Side-chain swaps in a minibinder against a MOSC domain protein

The target is a MOSC domain-containing protein from Alphaproteobacteria, possibly one domain of a longer chain. Its site is a largely nonpolar patch of strands and adjoining loops.

Target sequence: MRVERITRYPVKGLTGELMDVVDIAAGDGLPHDRRFAFAQGDSPFDPAAPAWMQKRHFACLMANAGIAAIRSAYDPVTGMLLLMAPGFPHLAVDLALPGDRDRAAAWMTAYLGPEARGSLRLAEAPGHAFTDIAAKAVSIIGLSSVKALSEKVGMELDPVRFRANILFSGAAPFAELGWVGREFLVGGTRMKIFKRTQRCPATEVNPETAERDAKPQKWLRDHYGHADMGVYAEVLEGGRIAVGDAMEPVQAELLG

Starting binder, 87 residues: MIPEFLQKFLSFLKRLGADESFLREIAEALEKDGDKAVEILREFKKERKDKMTEFQQFQFELYIKVFKRLWKKHPDEFAEEFKELLK

Backbone model:
Amino acid sequence: MRVERITRYPVKGLTGELMDVVDIAAGDGLPHDRRFAFAQGDSPFDPAAPAWMQKRHFACLMANAGIAAIRSAYDPVTGMLLLMAPGFPHLAVDLALPGDRDRAAAWMTAYLGPEARGSLRLAEAPGHAFTDIAAKAVSIIGLSSVKALSEKVGMELDPVRFRANILFSGAAPFAELGWVGREFLVGGTRMKIFKRTQRCPATEVNPETAERDAKPQKWLRDHYGHADMGVYAEVLEGGRIAVGDAMEPVQAELLG
Amino acid sequence: MIPEFLQKFLSFLKRLGADESFLREIAEALEKDGDKAVEILREFKKERKDKMTEFQQFQFELYIKVFKRLWKKHPDEFAEEFKELLK
């Protein structure tokens, strides 16, 4: 099995960043993964006392399909966030500057239009990630699982719909769903698979067109009896992962 | 900061077809005149315009501006770090 793609998502719901290589610490997800979110105006999120909250408190693909049409990039070295969307002015802002955070939030409020609940705020807190589950995890999907669903329904499904951190090759379709409780060497890291990833209506959104043109959750149920695509992993021992790295099960006799 | 920015920018350039000869040309220009290096980057951007999405062109322009700023602020360190990443 081989790592084929590494992606992080600096802003919840927005464009992923392809990475050739990443260093991951034990107990964490990918660096800067879901580091920011655009909180709805009625969100109780408090950066001074960060706590995990349901996605409804933030701009998200489940509720706001149109954010898939936003192209974004965040550079942690410069602190710059770029936002581009059809019909909107290009925005480049320095997130180290509070006024620029307000400009990004105003841009997003205008973009959401009627879907905005009040004025949005750009949310961030040290050590906090705006993930779909409360645990800090790496999301992992086998490419053969996405391909199998695509073939079953007669529609090519872009793996990007599922917003995984790691896409891997070399396993049978849905084999990773049987790995819960097992440990894997993923490049230079050791990970434990701890949960299957149940999919939601966010996966209906086409990442290129922003249209809800598919029903992966329903199709998974109809054809496989579950709504799961991929798994979550906890990083037990940190290290470096690069595209092309091996992904192997940990065996007791090999560990001695 | 400088090595991390340069690693990201070099990956971006390589995805657009920058080869080692081109990257060495940038490194040589940085040792003498960073404005020359910026000029080389802008010509490369022009040559690849039809191979980029509108967002990639926006992103490339930001990378060039940051490249120029970092070189002007730390010219010797920036040039040396660029050269090290090509080894």
């Amino acid at each position: 099995m081989r790592v084929e793609r590494i992606t992080r998502y600096p802003v919840k719901g927005l464009t992923g960043e392809l990475m050739d290589v990443v260093d991951i610490a034990a107990g964490d997800g990918l660096p800067h993964d879901r580091r920011f979110a655009f909180a709805q105006g009625d969100s109780p999120f408090d950066p001074a006392a960060p706590a995990w909250m349901q996605k409804r408190h933030f701009a998200c693909l489940m509720a706001n399909a149109g954010i898939a049409a936003i192209r974004s990039a965040y550079d942690p070295v410069t602190g710059m966030l770029l936002l581009m969307a059809p019909g909107f002015p290009h925005l480049a802002v320095d997130l180290a500057l509070p006024g620029d955070r307000d400009r990004a939030a105003a841009w997003m409020t205008a973009y959401l239009g009627p879907e905005a609940r009040g004025s949005l705020r750009l949310a961030e807190a040290p050590g906090h990630a705006f993930t779909d589950i409360a645990a800090k995890a790496v999301s992992i999907i086998g490419l053969s699982s996405v391909k199998a669903l695509s073939e079953k329904v007669g529609m090519e499904l872009d793996p990007v719909r599922f917003r995984a951190n790691i896409l891997f090759s070399g396993a049978a379709p849905f084999a990773e769903l049987g790995w819960v409780g097992r440990e894997f060497l993923v490049g230079g890291t050791r990970m434990k698979i701890f949960k299957r990833t149940q999919r939601c209506p966010a996966t209906e959104v086409n990442p290129e067109t922003a249209e809800r043109d598919a029903k992966p959750q329903k199709w998974l149920r109809d054809h496989y009896g579950h709504a799961d695509m991929g798994v979550y992993a906890e990083v037990l021992e940190g290290g470096r992962i690069a595209v092309g790295d091996a992904m192997e099960p940990v065996q007791a006799e090999l560990l001695g | 900061m400088i090595p991390e920015f340069l690693q990201k920018f070099l990956s971006f350039l390589k995805r657009l077809g920058a080869d080692e000869s081109f990257l060495r040309e940038i490194a040589e220009a940085l040792e003498k005149d960073g404005d020359k290096a910026v000029e080389i980057l802008r010509e490369f951007k022009k040559e690849r315009k039809d191979k980029m999405t509108e967002f990639q062109q926006f992103q490339f322009e930001l990378y060039i501006k940051v490249f120029k700023r970092l070189w002007k602020k730390h010219p010797d360190e920036f040039a040396e770090e660029f050269k090290e990443l090509l080894k």

The binder's fourth helix lies against the strands around target Leu82, while its first helix reaches target Val77 and several charged residues. All structures and outcomes here come from comparing computed models, and none is measured.

Problem: How does F58A, in the fourth helix, compare with the starting design?

Solution: It is predicted to weaken binding. Binder Phe58 rests on target Leu82, Met84, His90, Leu91 and Ala92, whereas the alanine variant cannot be placed reliably. A methyl group probably leaves too much of this patch uncovered.

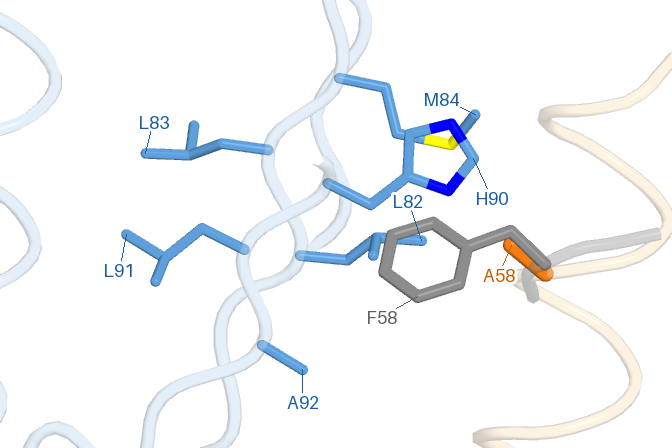
F58A, with the old side chain gray, the new one orange and target residues, including Leu82, His90 and Ala92, blue. The close-ups each come from a single predicted structure, whose polar contacts are dashed; the text counts only contacts that most of the models share.

Problem: What follows from F55W, a larger ring on the same helix?

Solution: Computed binding is about the same, so the starting design remains the current lead. Like phenylalanine, tryptophan touches target Arg71, Ser72, Ala73, Leu82 and Met84, although binder Phe58 loses contact with target Leu91. The extra bulk seems to fit without reaching anything new.

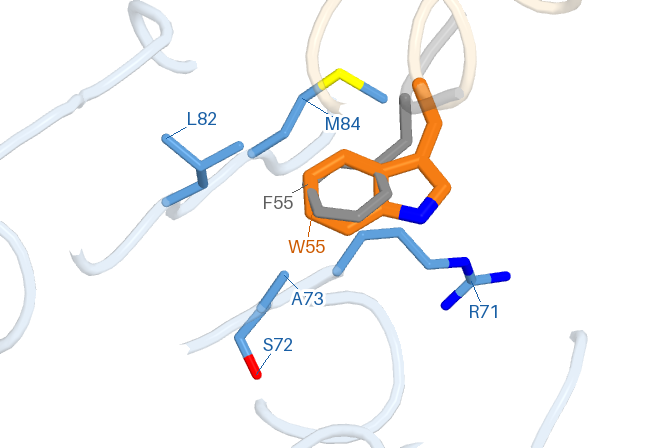
F55W beside target Arg71, Ser72, Ala73, Leu82 and Met84.

Problem: L62I moves a side-chain branch in the fourth helix. What is the effect?

Solution: Predicted affinity is far higher, and this variant becomes the current lead. Binder Leu62 touches target Met80 and Leu82; Ile62 keeps Leu82 and trades Met80 for Ala92. Branching nearer the backbone may suit these strands better, even though binder Phe58 loses contact with target Met84.

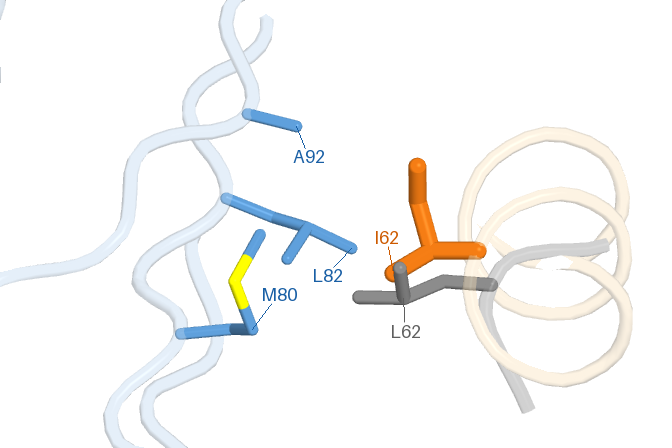
L62I beside target Met80, Leu82 and Ala92.

Problem: How does reversing a charge in the third helix, K46E, affect the current lead?

Solution: The variant scores about level with it, and the swap is dropped. Neither lysine nor glutamate makes lasting contact with the target, which probably explains the indifference.

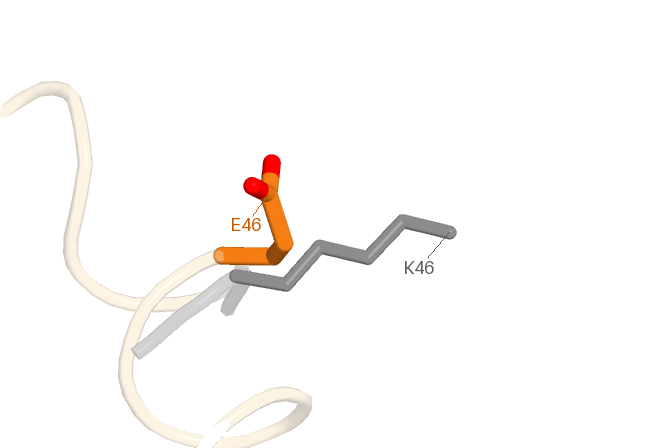
K46E, with no target residue near enough to draw.

Problem: What happens with F55Y+R69F, both in the fourth helix?

Solution: Computed binding goes down sharply, and no dependable bound arrangement emerges. In the current lead, Phe55 lies on target residues including Ala73, Leu82 and Met84, while Arg69 has no stable partner on the target. The added hydroxyl may be awkward to bury, but either swap could be responsible.

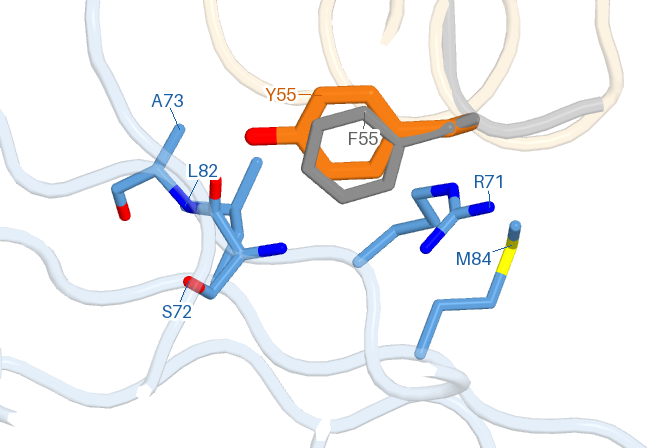
F55Y, overlaid on the earlier design's pose, beside target Arg71, Ala73, Leu82 and Met84.

Problem: How does an aromatic swap, I62F, fare?

Solution: This variant is expected to be a much weaker binder. Phe62 keeps target Leu82 but exchanges Ala92 for Asp75 and Met80. Binder Phe58 loses target Leu91, and binder Glu4 leaves target Val77 for a salt bridge with target Arg8. Binder Lys8 gains contact with target Glu17 and a hydrogen bond to the backbone of target Tyr74. The bulky ring may shift the interface at a cost these gains cannot repay.

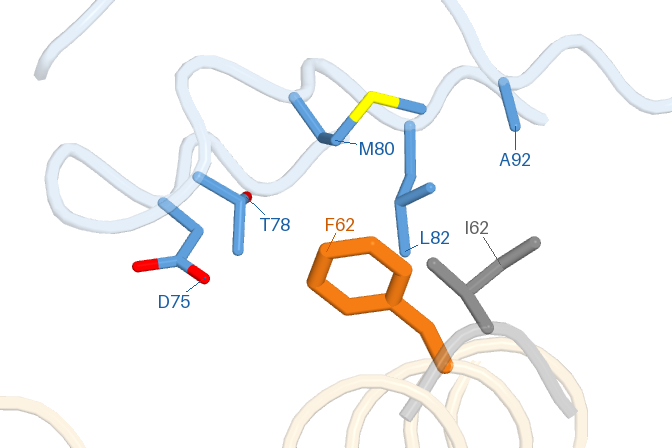
I62F beside target Asp75, Met80, Leu82 and Ala92.

Problem: F5Y+F58L alters the first and fourth helices. How does it compare?

Solution: It scores far below the current lead, and its placement is uncertain. Before the swaps, binder Phe5 only grazes target Val77 and Thr78, while Phe58 covers target Leu82, His90, Leu91 and Ala92. Losing that flat ring is the likelier cause, though the two effects are not separated.

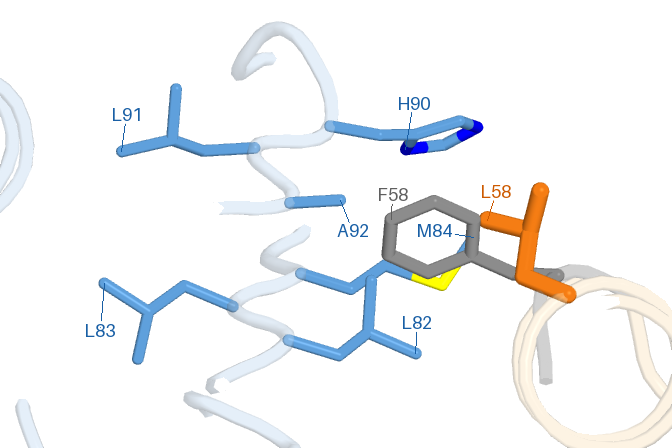
F58L beside target Leu82, His90, Leu91 and Ala92.

Problem: What does E4L+F58H do on those same helices?

Solution: The pair is predicted to weaken binding greatly, leaving no trustworthy model of the complex. Leucine replaces a glutamate that touches target Val77. Histidine keeps a ring at binder position 58, but perhaps one too small and polar for the target's leucines. Both swaps may contribute.

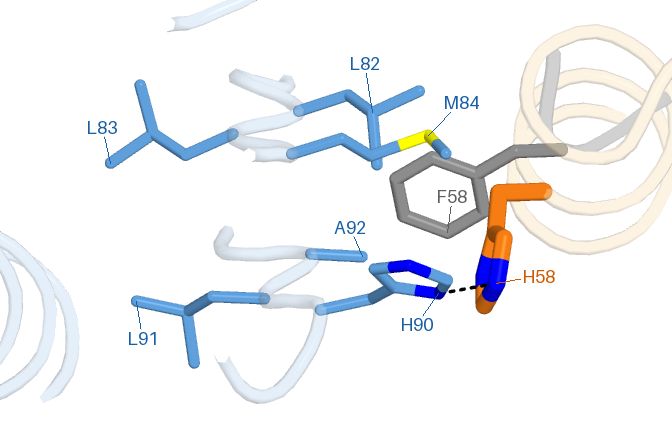
F58H near target Leu82, Met84, His90 and Leu91.

Problem: What about E4H+F58N?

Solution: Predicted affinity is much lower. Binder Glu4, beside target Val77, and binder Phe58, on the strands, give way to residues whose contacts cannot be assigned. A small polar amide probably substitutes poorly for a phenyl ring, though His4 may share the blame.

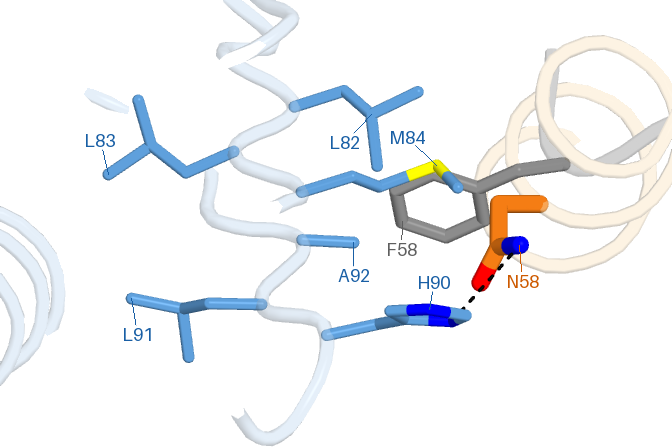
F58N near target Leu82, His90 and Ala92.

Problem: F58Y adds a single hydroxyl. What results?

Solution: Computed binding goes down steeply. Tyr58 touches target Leu82, Met84, His90 and Leu91 and hydrogen-bonds to the backbone of Ala92. Binder Phe5 and Val66 also gain contacts with target Val77 and Thr78, respectively. However, binder Ile62 loses target Ala92, suggesting that the hydroxyl displaces packing worth more than the new bond.

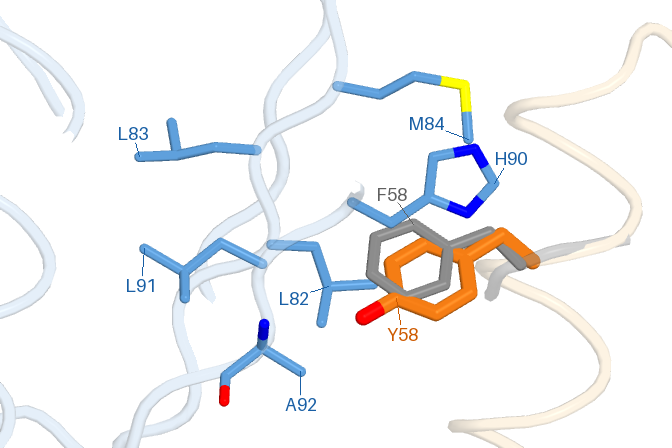
F58Y among target Leu82, Met84, His90, Leu91 and Ala92.

Problem: How does F55I+F58K, on adjacent turns of the fourth helix, perform?

Solution: A far weaker binder is expected, with no settled position on the target. Both rings that meet target Leu82 are gone, and lysine brings a charge to a mostly nonpolar patch. Either change could plausibly disrupt the fit.

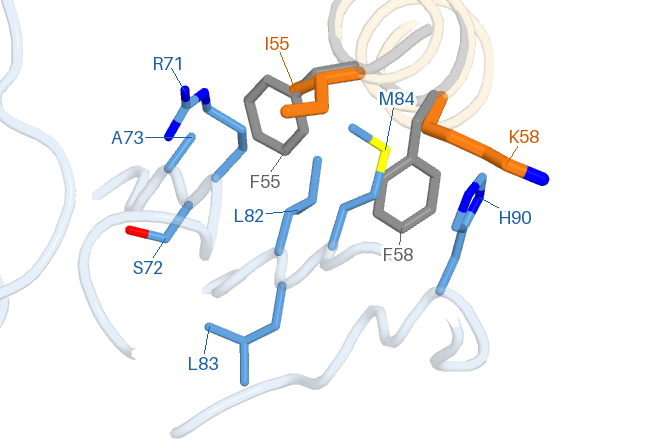
F55I+F58K, overlaid on the earlier design's pose, near target Arg71, Leu82, Met84 and His90.

Problem: What is the effect of an acidic swap, F58D?

Solution: The variant scores far below the current lead. The ring's contacts with target Leu82, His90, Leu91 and Ala92 have no reliably modelled replacement. Aspartate is short and costly to strip of water, which probably makes it a poor match here.

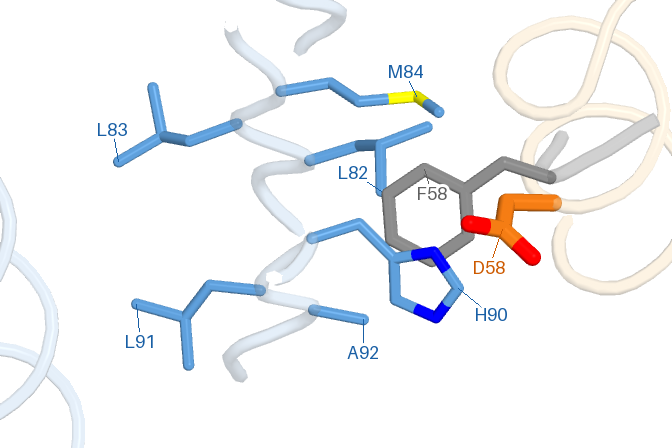
F58D beside target Leu82, His90, Leu91 and Ala92.

Problem: F58V+R69W removes one aromatic side chain from the fourth helix and adds another. What is the balance?

Solution: Predicted affinity is far lower, and the binder's placement becomes unclear. Valine probably cannot span target Leu82 and His90 as Phe58 does. Tryptophan replaces an arginine with no persistent target contact, and its own effect is unknown.

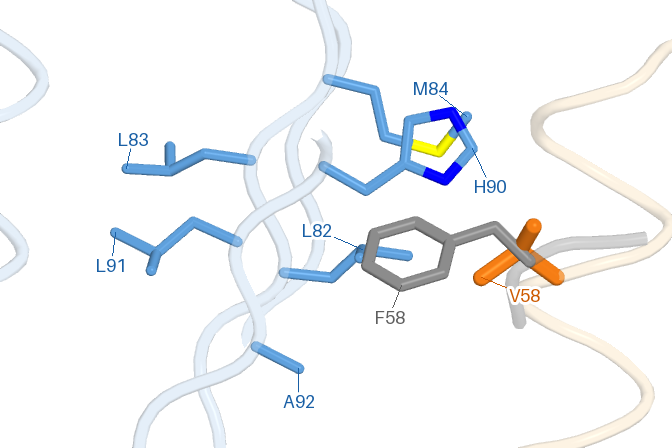
F58V near target Leu82, Met84 and His90.

Problem: How does Q7R+K8E, which changes charges on the first helix, compare?

Solution: It is predicted to strengthen binding and becomes the current lead. Neither Gln7 nor Arg7 steadily engages the target. Binder Lys8 forms salt bridges with target Glu17 and Asp75 but sits near the like charge of target Arg8. Binder Glu8 instead touches target Val77 and lies near the like charge of Asp75, while binder Glu54 loses its packing against target His90. Relief of repulsion from target Arg8 may help, but these mixed contacts do not clearly explain the gain, and neither swap is tested alone.

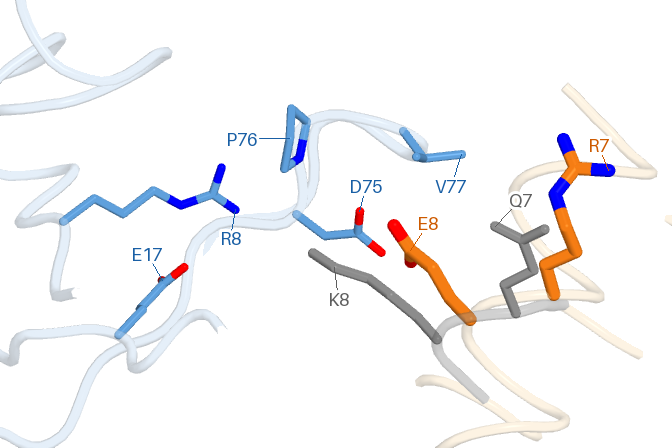
Q7R+K8E with target Arg8, Glu17, Asp75, Pro76 and Val77.

The best design overall carries Q7R+K8E+L62I and is expected to be a much stronger binder than the starting design, with a confidently modelled interface.

Final sequence: MIPEFLREFLSFLKRLGADESFLREIAEALEKDGDKAVEILREFKKERKDKMTEFQQFQFEIYIKVFKRLWKKHPDEFAEEFKELLK

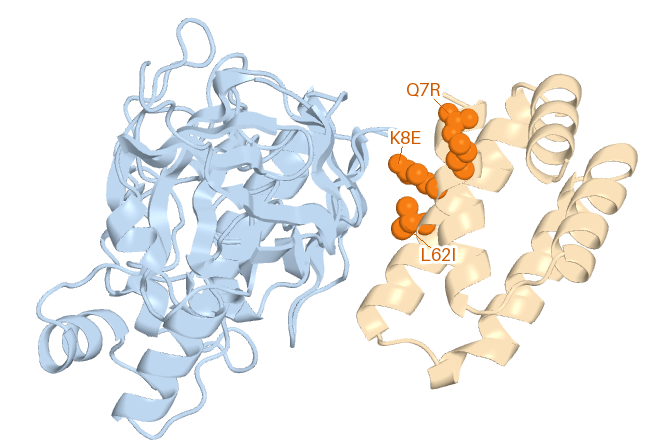
The final complex, with the target pale blue, the binder pale orange and the Q7R+K8E+L62I side chains as orange spheres.

The predictions favor a nonpolar helix face centred on target Leu82 and carried by binder positions 55, 58 and 62. Position 55 suits a large aromatic, with phenylalanine and tryptophan about equal. Position 58 favors phenylalanine: alanine, aspartate and even tyrosine each lower computed binding, as does every pair that replaces it. Position 62 favors isoleucine, which reaches target Ala92, over leucine or phenylalanine.

Around this core, binder Glu54 hydrogen-bonds to target His90, binder Gln59 touches target Leu82, and the first helix rests on target Val77 and Thr78, with binder Arg7 and Glu8 favored as a pair. The models argue against shrinking the ring at position 58, bringing charge or a hydroxyl there, or crowding position 62, even when new hydrogen bonds or salt bridges appear in return.